# Nanobody design against a bacterial phosphodiester glycosidase domain-containing protein

Target sequence: MNSTKVIVDTASESDCGNDCPVLTLADYVSRNGAWAGINGSYFCPASYPSCAGKTNSFDTLVMNKNKRYFNSDNNVYSTVPAAIFSAGSARFVGQSLEWGRDTGPDSVIANYPLLVAGGNINFTEAPNEPKFGGKAARTFIAAKGNMVYIGIVQGASMGESAKVLKALGMDGALNLDQGGSTALWHGGYKAGPGRNIPNAILFVNR

Starting nanobody, numbered sequentially along the chain: EVQLVESGGGVVQPGGSLRLSCVASRIFLHHGVFAWYRQTPGNQRDWLATIEGDGSTDYADSVKGRFTVSRDNAKNTVYLQMNSLRPEDTALYYCRDVFLQYWGQGTLVTVSS

Co-folded model of the target and the binder:
């Protein structure tokens, strides 16, 4: 029925705490035979001074397409949201510990904030919280029914991104890394190429 | 469970200084966004300052130049340095993890002679 598989790929083959490998989104697309893709989760970039000694390490949980775990302080302890991929479907949990790994998912990526949950806005900015009233390109992974979507809400605050995705009828939506990491691929870069990234979300044919 | 614990509040004379701390007990994310708020009885919490994962900061006009927010990711801690304190700075001060939408319990600051 659905011939598409959604996967998370990582430049590293196993968990990595420092000086971790990174690739372009184009490299992830090419090595997986993907027809679409987007940058992945937040990580500790070399450009941040606080990342000395943990450069390009993941901030959040990943289980990649090969069932390898990254930055897994065990999903029992993690309260960070996650997207869970099975075949061409995605589901979203408010905390990684709710993952349900006994369901045999193909891959998992945690990030934050969770924008839409259960068809409702899940993230709101406080009315006088002006720093996140600022407009930017907001990358996302989302689902509506059996369809999975990747994209960018242009010129939006984080709260506005949540409102847009709710208005589009998404059942769940998760924010992804942004700024210099922003990259979107469909028959070529639609945004990017950006900095090299340690993980990406890809659409492949089964 | 994520918990944020503020400390460093107390009584100080006008013109004095205090440094508030906010420790994240379970998860302190490098790209986390943290903010400080304060609240007086009968009023909403007022935003004061925000610090992003890259160290970028922003301040409310009422505290700009007097307050400095900073973070120490190695200690899972966000700070608010408050200088040139005024009686109107008397309030309960809260730390907030913006992206995970958690609040601390608050720490009381009283500025009085």
């Amino acid at each position: 029925m659905n011939s598409t598989k959604v996967i998370v790929d990582t430049a590293s083959e196993s968990d990595c705490g420092n000086d971790c490998p990174v690739l372009t989104l184009a490299d992830y697309v090419s090595r997986n035979g993907a027809w679409a893709g987007i940058n992945g989760s937040y990580f500790c970039p070399a450009s941040y001074p606080s990342c000395a000694g943990k450069t390009n390490s993941f901030d959040t949980l990943v289980m990649n397409k090969n069932k390898r775990y990254f930055n897994s302080d065990n999903n029992v302890y993690s309260t960070v949201p996650a997207a869970i991929f099975s075949a061409g479907s995605a589901r979203f949990v408010g905390q990684s510990l709710e993952w349900g790994r006994d369901t045999g998912p193909d891959s998992v990526i945690a990030n934050y904030p969770l924008l839409v949950a259960g068809g409702n806005i899940n993230f709101t900015e406080a009315p006088n919280e002006p720093k996140f009233g600022g407009k930017a390109a907001r990358t996302f992974i989302a689902a509506k029914g059996n369809m999975v979507y990747i994209g960018i809400v242009q010129g939006a605050s984080m709260g506005e991104s949540a409102k847009v995705l709710k208005a589009l009828g998404m059942d769940g939506a998760l924010n992804l890394d942004q700024g210099g990491s922003t990259a979107l691929w469909h028959g070529g870069y639609k945004a990017g190429p950006g900095r090299n990234i340690p993980n990406a979300i890809l659409f492949v044919n089964r | 469970e994520v918990q944020l614990v503020e400390s460093g509040g107390g009584v100080v004379q006008p013109g004095g200084s205090l440094r508030l701390s906010c420790v994240a007990s379970r998860i302190f994310l490098h790209h986390g966004v943290f903010a400080w708020y304060r609240q007086t009885p009968g009023n909403q919490r007022d935003w004061l300052a925000t610090i992003e994962g890259d160290g970028s900061t922003d301040y409310a006009d009422s505290v700009k130049g007097r307050f400095t927010v900073s973070r120490d990711n190695a200690k899972n801690t966000v700070y608010l340095q408050m200088n040139s304190l005024r009686p109107e700075d008397t309030a309960l001060y809260y730390c907030r993890d913006v992206f995970l939408q958690y609040w601390g319990q608050g720490t009381l600051v009283t500025v009085s002679s």

All structures and binding outcomes here come from computation, not experiment.

## CDR1 and CDR2 near target Tyr48 and Phe132

In the starting nanobody, our working design, Arg26 grazes target Tyr77 and Asp54 rests against target Tyr48. Are Arg26Val and Asp54Trp together likely to harm binding?

Result: Yes, predicted binding is far worse. Val26 makes no lasting contact, while Trp54 spreads across target Cys44, Tyr48, Cys51 and Asp59. The pose shifts: binder Leu100 reaches target Thr79, but binder His30 loses target Cys44 and Asp59, and binder His31 loses target Tyr42. The bulky indole may displace CDR1.

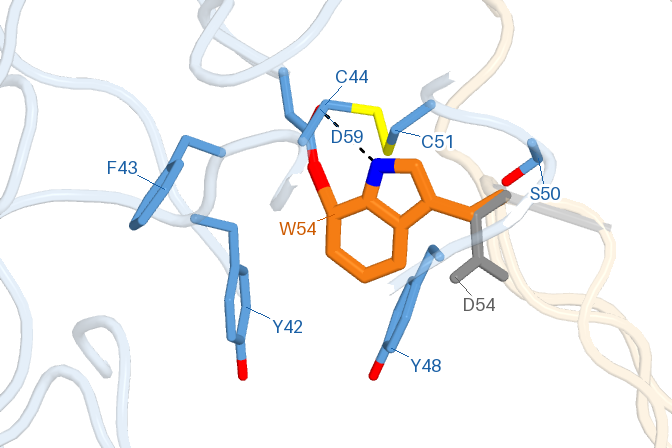
Asp54Trp near target Cys44, Tyr48, Cys51 and Asp59, with the old binder laid onto the new pose, the old side chain gray, the new one orange and target residues blue. Only one of the repeated predictions is pictured each time, with dashes for its possible hydrogen bonds; the text goes by what most predictions agree on, which may be fewer bonds.

Binder Gly32 lightly touches target Tyr112, as Glu52 does target Phe132. Does Gly32Trp with Glu52Gln leave binding better or worse than in the working design?

Result: Worse, by prediction. Trp32 lies against target Tyr112, Gln52 brushes target Gly133, and binder His30 gains a hydrogen bond to target Asp59. However, binder His31 loses its bond to the target Phe43 backbone, and both it and Asp54 leave target Tyr48. A large ring replacing glycine may disturb the neighboring loop.

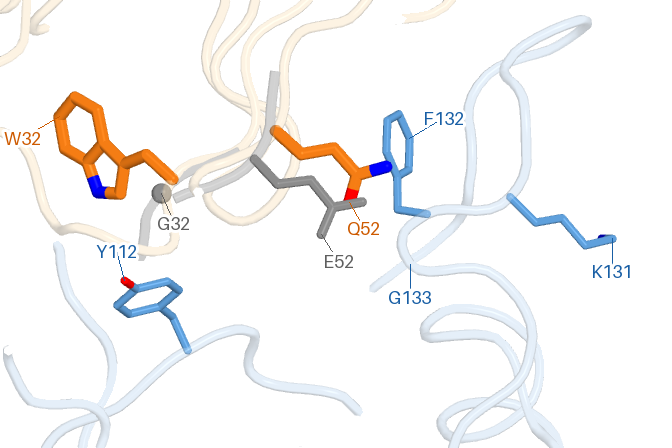
Gly32Trp and Glu52Gln near target Tyr112, Phe132 and Gly133.

Binder Val33 sits against target Phe132, and Phe34 has no stable target contact. Do Val33Ile and Phe34Tyr improve recognition of the target?

Result: Yes, predicted recognition improves, and this mutant becomes the working design. Ile33 stays on target Phe132, Tyr34 makes no steady contact, and binder Gln101 loses a hydrogen bond to the target Thr124 backbone. Isoleucine's extra carbon may cover the aromatic ring better, though Tyr34 could contribute indirectly.

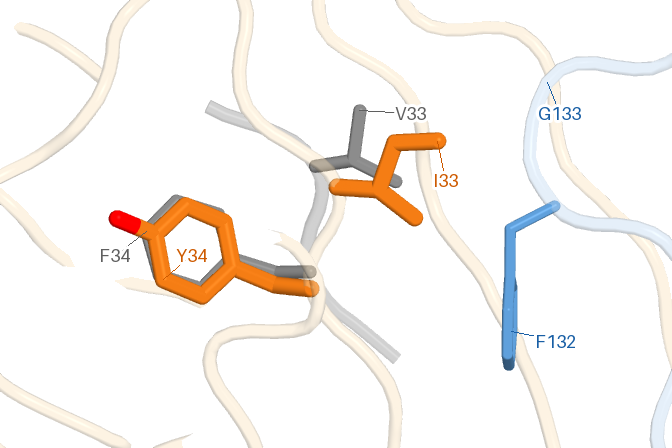
Val33Ile and Phe34Tyr near target Phe132 and Gly133.

## CDR3 and CDR1 around target Tyr112

Binder Phe99 nestles among target Tyr112, Pro113, Phe123 and Met158, while Tyr102 touches target Thr79. Does binding drop with Phe99Arg and Tyr102Leu?

Result: Yes, predicted binding drops steeply, and the mutant cannot be placed reliably on the target. Putting a charge into that hydrophobic pocket is a plausible cause.

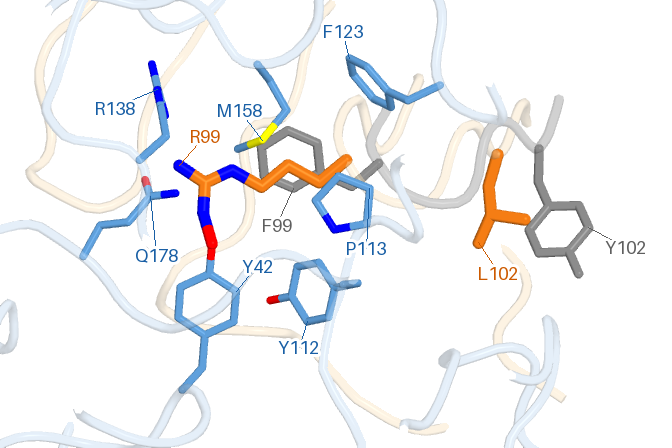
Phe99Arg and Tyr102Leu, with target Tyr112, Pro113, Phe123 and Met158.

Binder Phe28 has no steady target contact. Binder His31 now lies against target Tyr42, Tyr48 and Tyr112, hydrogen-bonding to target Asp59, the Phe43 backbone and, through its own backbone, Tyr112. If Phe28Leu and His31Asn were made, would binding suffer?

Result: No, binding is expected to improve, and both substitutions join the working design. Leu28 also lacks steady contact. Asn31 keeps the histidine's partners, trades packing on target Tyr48 for a hydrogen bond, and adds a backbone bond to target Asp59. Nearby, binder Leu29 takes over target Val80 from Ile27, binder His30 reaches target Cys51, and the binder Gly32 backbone bonds to target Tyr112. A compact amide that both donates and accepts hydrogen bonds probably suits this polar site, although its effect is not separated from Leu28's.

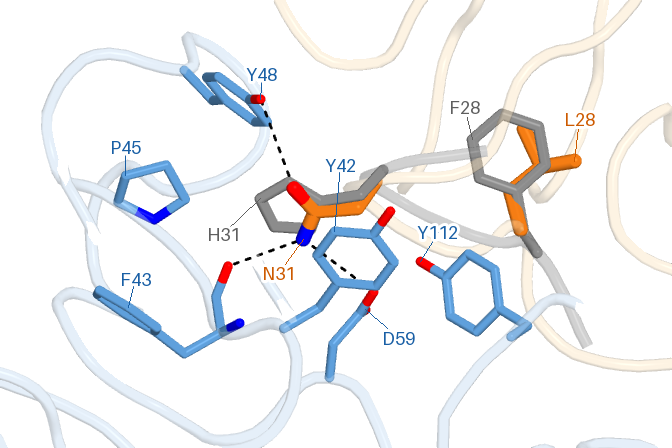
His31Asn and Phe28Leu, with target Tyr42, Phe43, Tyr48, Asp59 and Tyr112.

Binder Asn31 holds that hydrogen-bond network, and Val98 touches target Phe123 and Phe132. Is Asn31Gly with Val98Ala likely to be harmful?

Result: Yes, likely very harmful. Gly31 has no lasting contact, and Ala98 keeps only target Phe132. The pose shifts, separating binder Leu29, His30 and Glu52 from target Val80, Cys51 and Gly133, respectively. Trimming both side chains probably removes polar anchoring and hydrophobic cover at once.

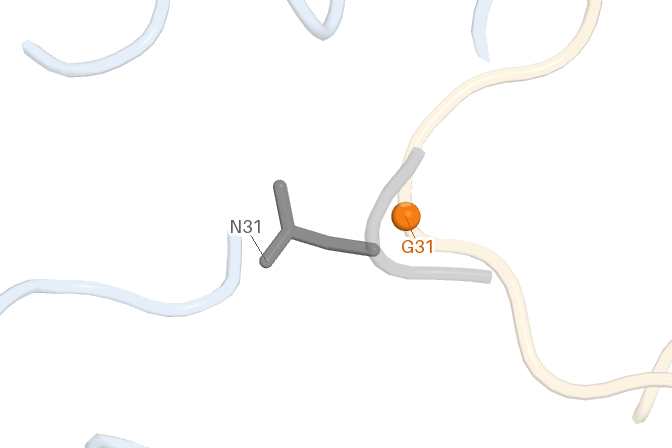
Asn31Gly, with the old binder laid onto the new pose and no target residue near enough to draw.

In the working design, Glu52 hydrogen-bonds to the target Gly133 backbone, and Leu100 rests on target Val80 and Tyr112. Would Glu52Asn with Leu100Trp leave binding better or worse?

Result: Far worse in the prediction, which finds no dependable binding arrangement. Asparagine may be too short to reach the target backbone, and tryptophan may fit poorly in the leucine's place.

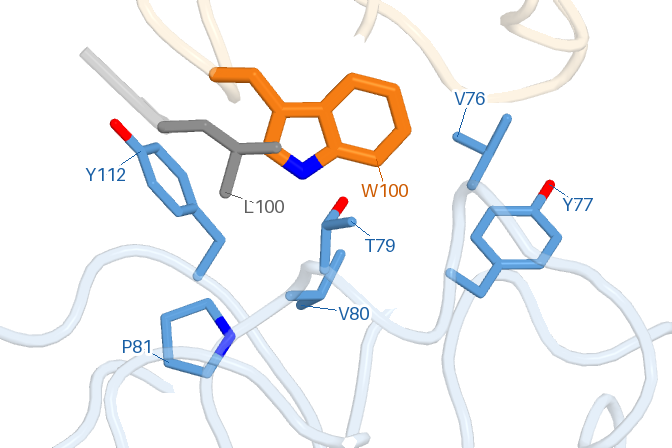
Leu100Trp, with target Thr79, Val80, Pro81 and Tyr112.

Binder Leu29 and Leu100 both lean on target Val80 and Tyr112. Do Leu29Tyr and Leu100Tyr improve recognition?

Result: No, predicted recognition worsens greatly, and the mutant's position on the target is uncertain. Two rigid, hydroxyl-bearing rings may be unable to share the patch as the leucines do.

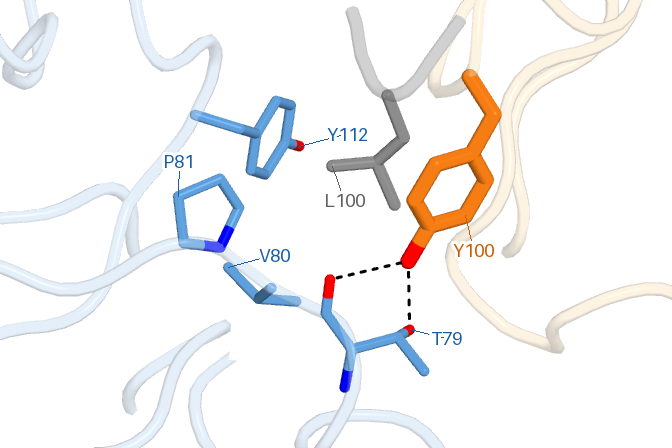
Leu100Tyr, with target Thr79, Val80, Pro81 and Tyr112.

Next to binder Leu100 on that patch, Gln101 touches target Phe123 and hydrogen-bonds to the target Asn122 backbone. Does binding drop with Leu100Phe and Gln101Arg?

Result: Yes, the model indicates a drop. Phe100 keeps target Tyr112 but exchanges Val80 for Pro81, and Arg101 leaves its old partners to bond with target Thr124. Binder framework residues Gln44 and Arg45 gain bonds to target Asn128, while binder Glu52 loses target Gly133. The new contacts apparently do not make up for the old.

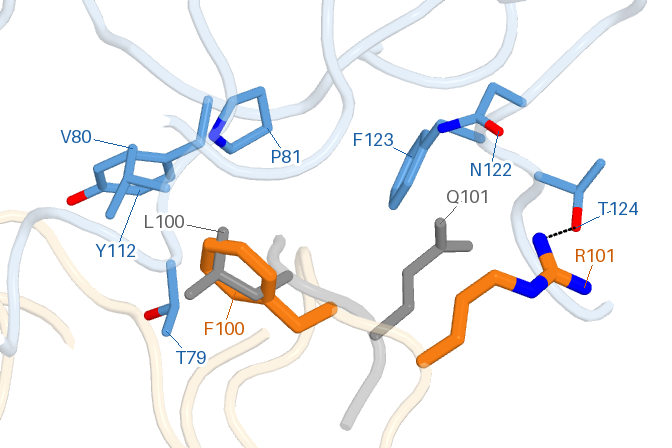
Leu100Phe and Gln101Arg near target Val80, Pro81, Tyr112, Phe123 and Thr124.

## CDR1 and CDR2 at target Val80 and Tyr48

Binder Leu29 contacts target Val80 and Tyr112, and Asp54 contacts target Tyr48. If Leu29Phe and Asp54Lys were made, would binding suffer?

Result: Yes, predicted binding suffers badly. Phe29 finds no stable contact, and Lys54 only skims target Asp59 despite their opposite charges. Binder Leu100 also leaves target Val80 and Tyr112, and binder Arg96 loses its salt bridge to target Glu129. The two leucines may support each other on their shared patch.

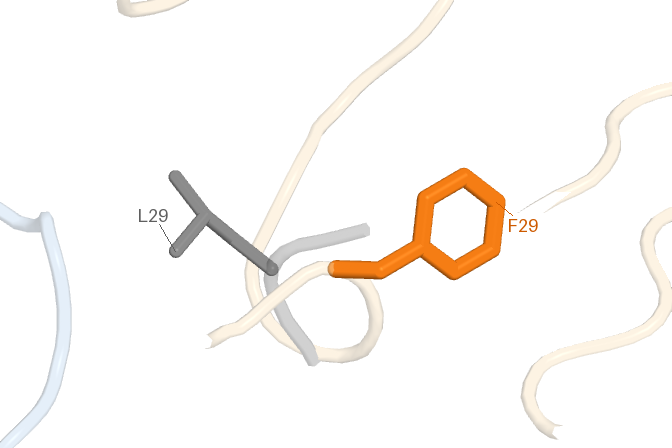
Leu29Phe, with the old binder laid onto the new pose and no target residue within drawing range.

Binder Gly53 just brushes target Tyr48, the ring on which Asp54 rests. Are Gly53Leu and Asp54Trp likely to harm binding?

Result: Yes, the predicted harm is large. Leu53 grazes target Ser50, and Trp54 stays on target Tyr48. Binder His30 loses target Cys51, binder Gly32 its bond to target Tyr112, and binder Trp47 its contact with target Phe132. Added bulk in CDR2 again seems to unsettle CDR1.

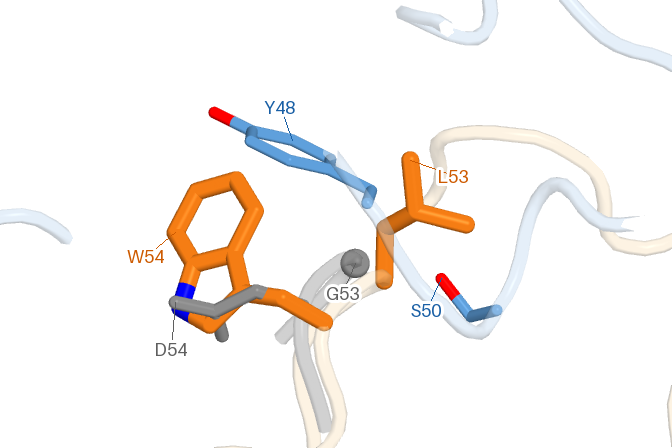
Asp54Trp and Gly53Leu near target Tyr48 and Ser50.

## CDR3 and its neighbors along target Tyr112 and Phe123

Binder Leu29 covers target Val80 and Tyr112, while Phe99 occupies the pocket of target Tyr112, Pro113, Phe123 and Met158. Does Leu29Pro with Phe99Leu leave binding better or worse?

Result: Much worse, according to the model. The nanobody adopts a different pose, with Pro29 on target Thr79 and Leu99 touching only target Tyr112. Proline may distort CDR1, and leucine may not reach far enough into the pocket.

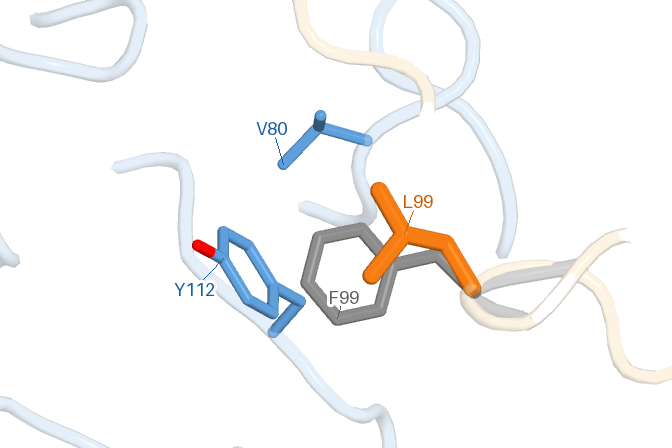
Phe99Leu near target Val80 and Tyr112, with the old binder laid onto the new pose.

Binder Phe99 fills that pocket, and Gln101 meets target Phe123 and the Asn122 backbone. Do Phe99Leu and Gln101Asn improve recognition?

Result: No, predicted recognition falls sharply, again in a different pose. Leu99 lies on target Val80 and Tyr112, away from the rest of the pocket. Asn101 keeps the backbone bond but loses target Phe123. Both replacements preserve general chemistry, so reach and shape probably matter too.

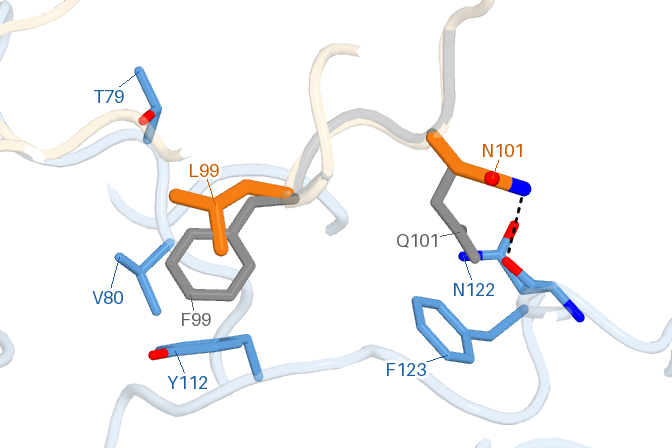
Phe99Leu and Gln101Asn near target Val80, Tyr112, Asn122 and Phe123, with the old binder laid onto the new pose.

With binder Asp54 on target Tyr48 and Phe99 in its pocket, does binding drop on making Asp54Val and Phe99Met?

Result: Yes, computed binding declines. Yet Val54 still touches target Tyr48, and Met99 reaches all of the phenylalanine's partners, so the contacts do not explain the loss. A flexible chain may replace a flat ring imperfectly, or the aspartate may matter.

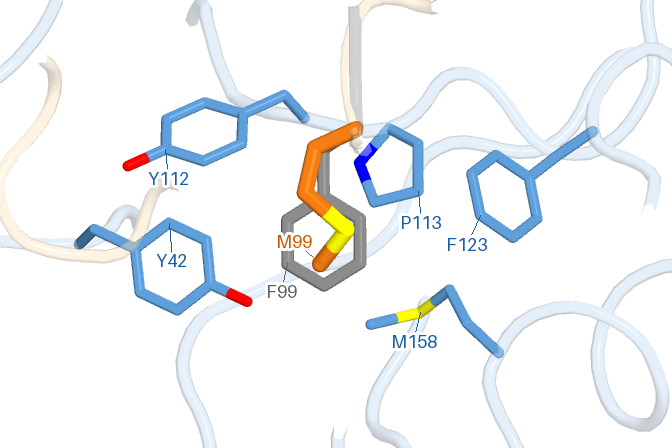
Phe99Met among target Tyr112, Pro113, Phe123 and Met158.

Binder Leu100 sits on target Val80 and Tyr112, and Tyr102 on target Thr79. If Leu100Val and Tyr102Phe were made, would binding suffer?

Result: Yes, it is expected to suffer heavily. In a changed pose, Val100 moves to target Thr79 and Phe102 has no steady contact. Valine may be too short to span the leucine's patch, though the missing tyrosine hydroxyl could also contribute.

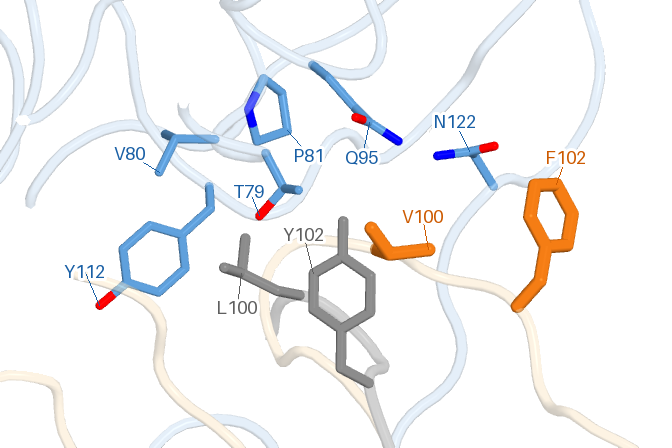
Leu100Val and Tyr102Phe, with target Thr79, Val80 and Tyr112.

Binder Ile33 lies on target Phe132, while Gln101 bonds to the target Asn122 backbone and touches target Phe123. Are Ile33Ser and Gln101Val likely to be harmful?

Result: Yes, predicted binding is far weaker, and the pose changes. Ser33 loses steady contact, and Val101 touches its old partners without the hydrogen bond. The chemistry seems mismatched at both sites: a small polar group for an aromatic ring, and a hydrocarbon for a polar backbone.

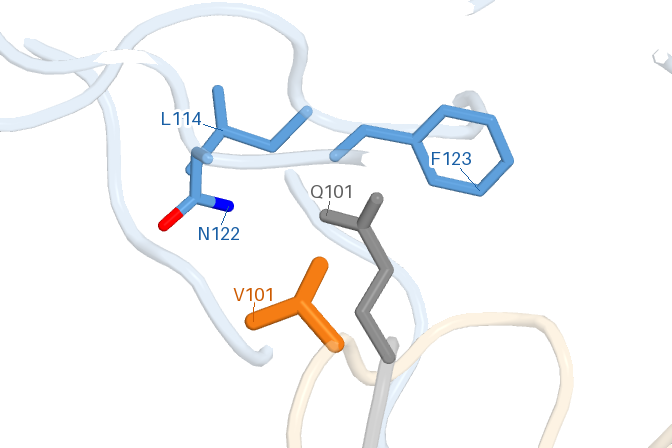
Gln101Val near target Asn122 and Phe123, with the old binder laid onto the new pose.

Binder Leu100 contacts target Val80 and Tyr112, and Gln101 contacts target Asn122 and Phe123. Does Leu100Met with Gln101Leu leave binding better or worse?

Result: Considerably worse, by prediction. Met100 keeps only target Tyr112, and Leu101 retains its neighbors but not the hydrogen bond. Binder Leu29 loses target Val80, binder His30 loses target Asp59, and the binder Asn31 backbone no longer bonds to target Tyr112. CDR1's seating may depend on the fit of CDR3.

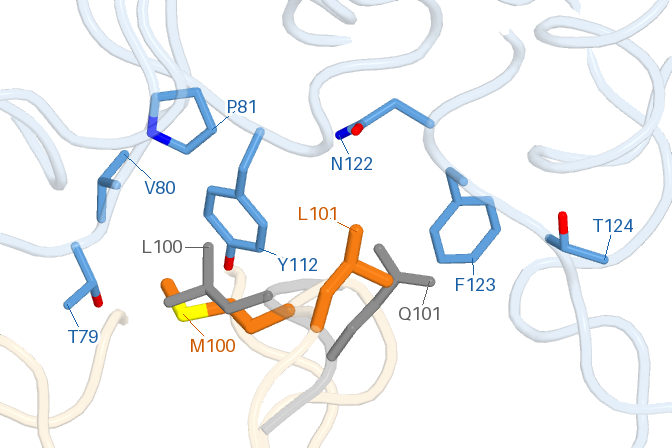
Leu100Met and Gln101Leu near target Val80, Tyr112, Asn122 and Phe123.

## The whole interface

The best design carries Phe28Leu, His31Asn, Val33Ile and Phe34Tyr. It is predicted to bind far better than the starting nanobody, with a confidently modelled interface.

Final sequence: EVQLVESGGGVVQPGGSLRLSCVASRILLHNGIYAWYRQTPGNQRDWLATIEGDGSTDYADSVKGRFTVSRDNAKNTVYLQMNSLRPEDTALYYCRDVFLQYWGQGTLVTVSS

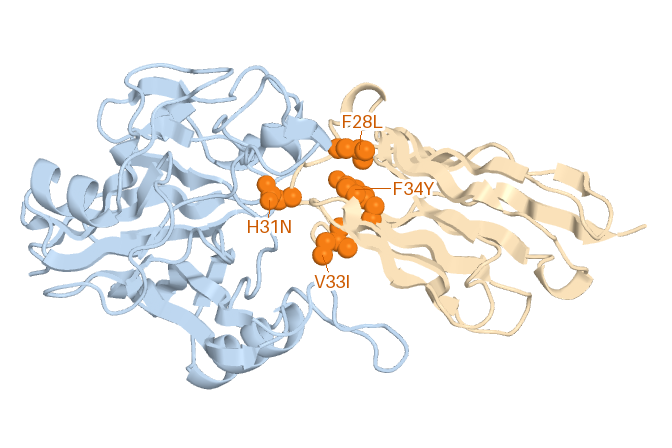
The final complex, with the target pale blue, the binder pale orange and side chains that differ from the start as orange spheres.

Because substitutions came in pairs, preferences at individual positions are inferences. The predictions favor a hydrophobic center built around target Tyr112: phenylalanine at binder position 99 for the pocket completed by target Pro113, Phe123 and Met158, and leucines at binder 29 and 100 over target Val80. Branched hydrocarbons, binder Ile33 and Val98, suit target Phe132.

Around this center, they favor well-placed polar groups. Binder Asn31 bonds to target Phe43, Tyr48, Asp59 and Tyr112, binder Gln101 to the target Asn122 backbone, and binder Glu52 to the target Gly133 backbone. Binder His30 near target Cys51 and Asp59, and binder Tyr37 and Arg96 at target Glu129, also contribute contacts but were never varied.

The predictions argue against bulk at binder 32, 53 and 54, aromatic rings at 29 and 100, charge or a smaller side chain at 99, and loss of the amides at 31 and 101. On this target, a side chain's precise fit appears to matter more than how much surface it touches.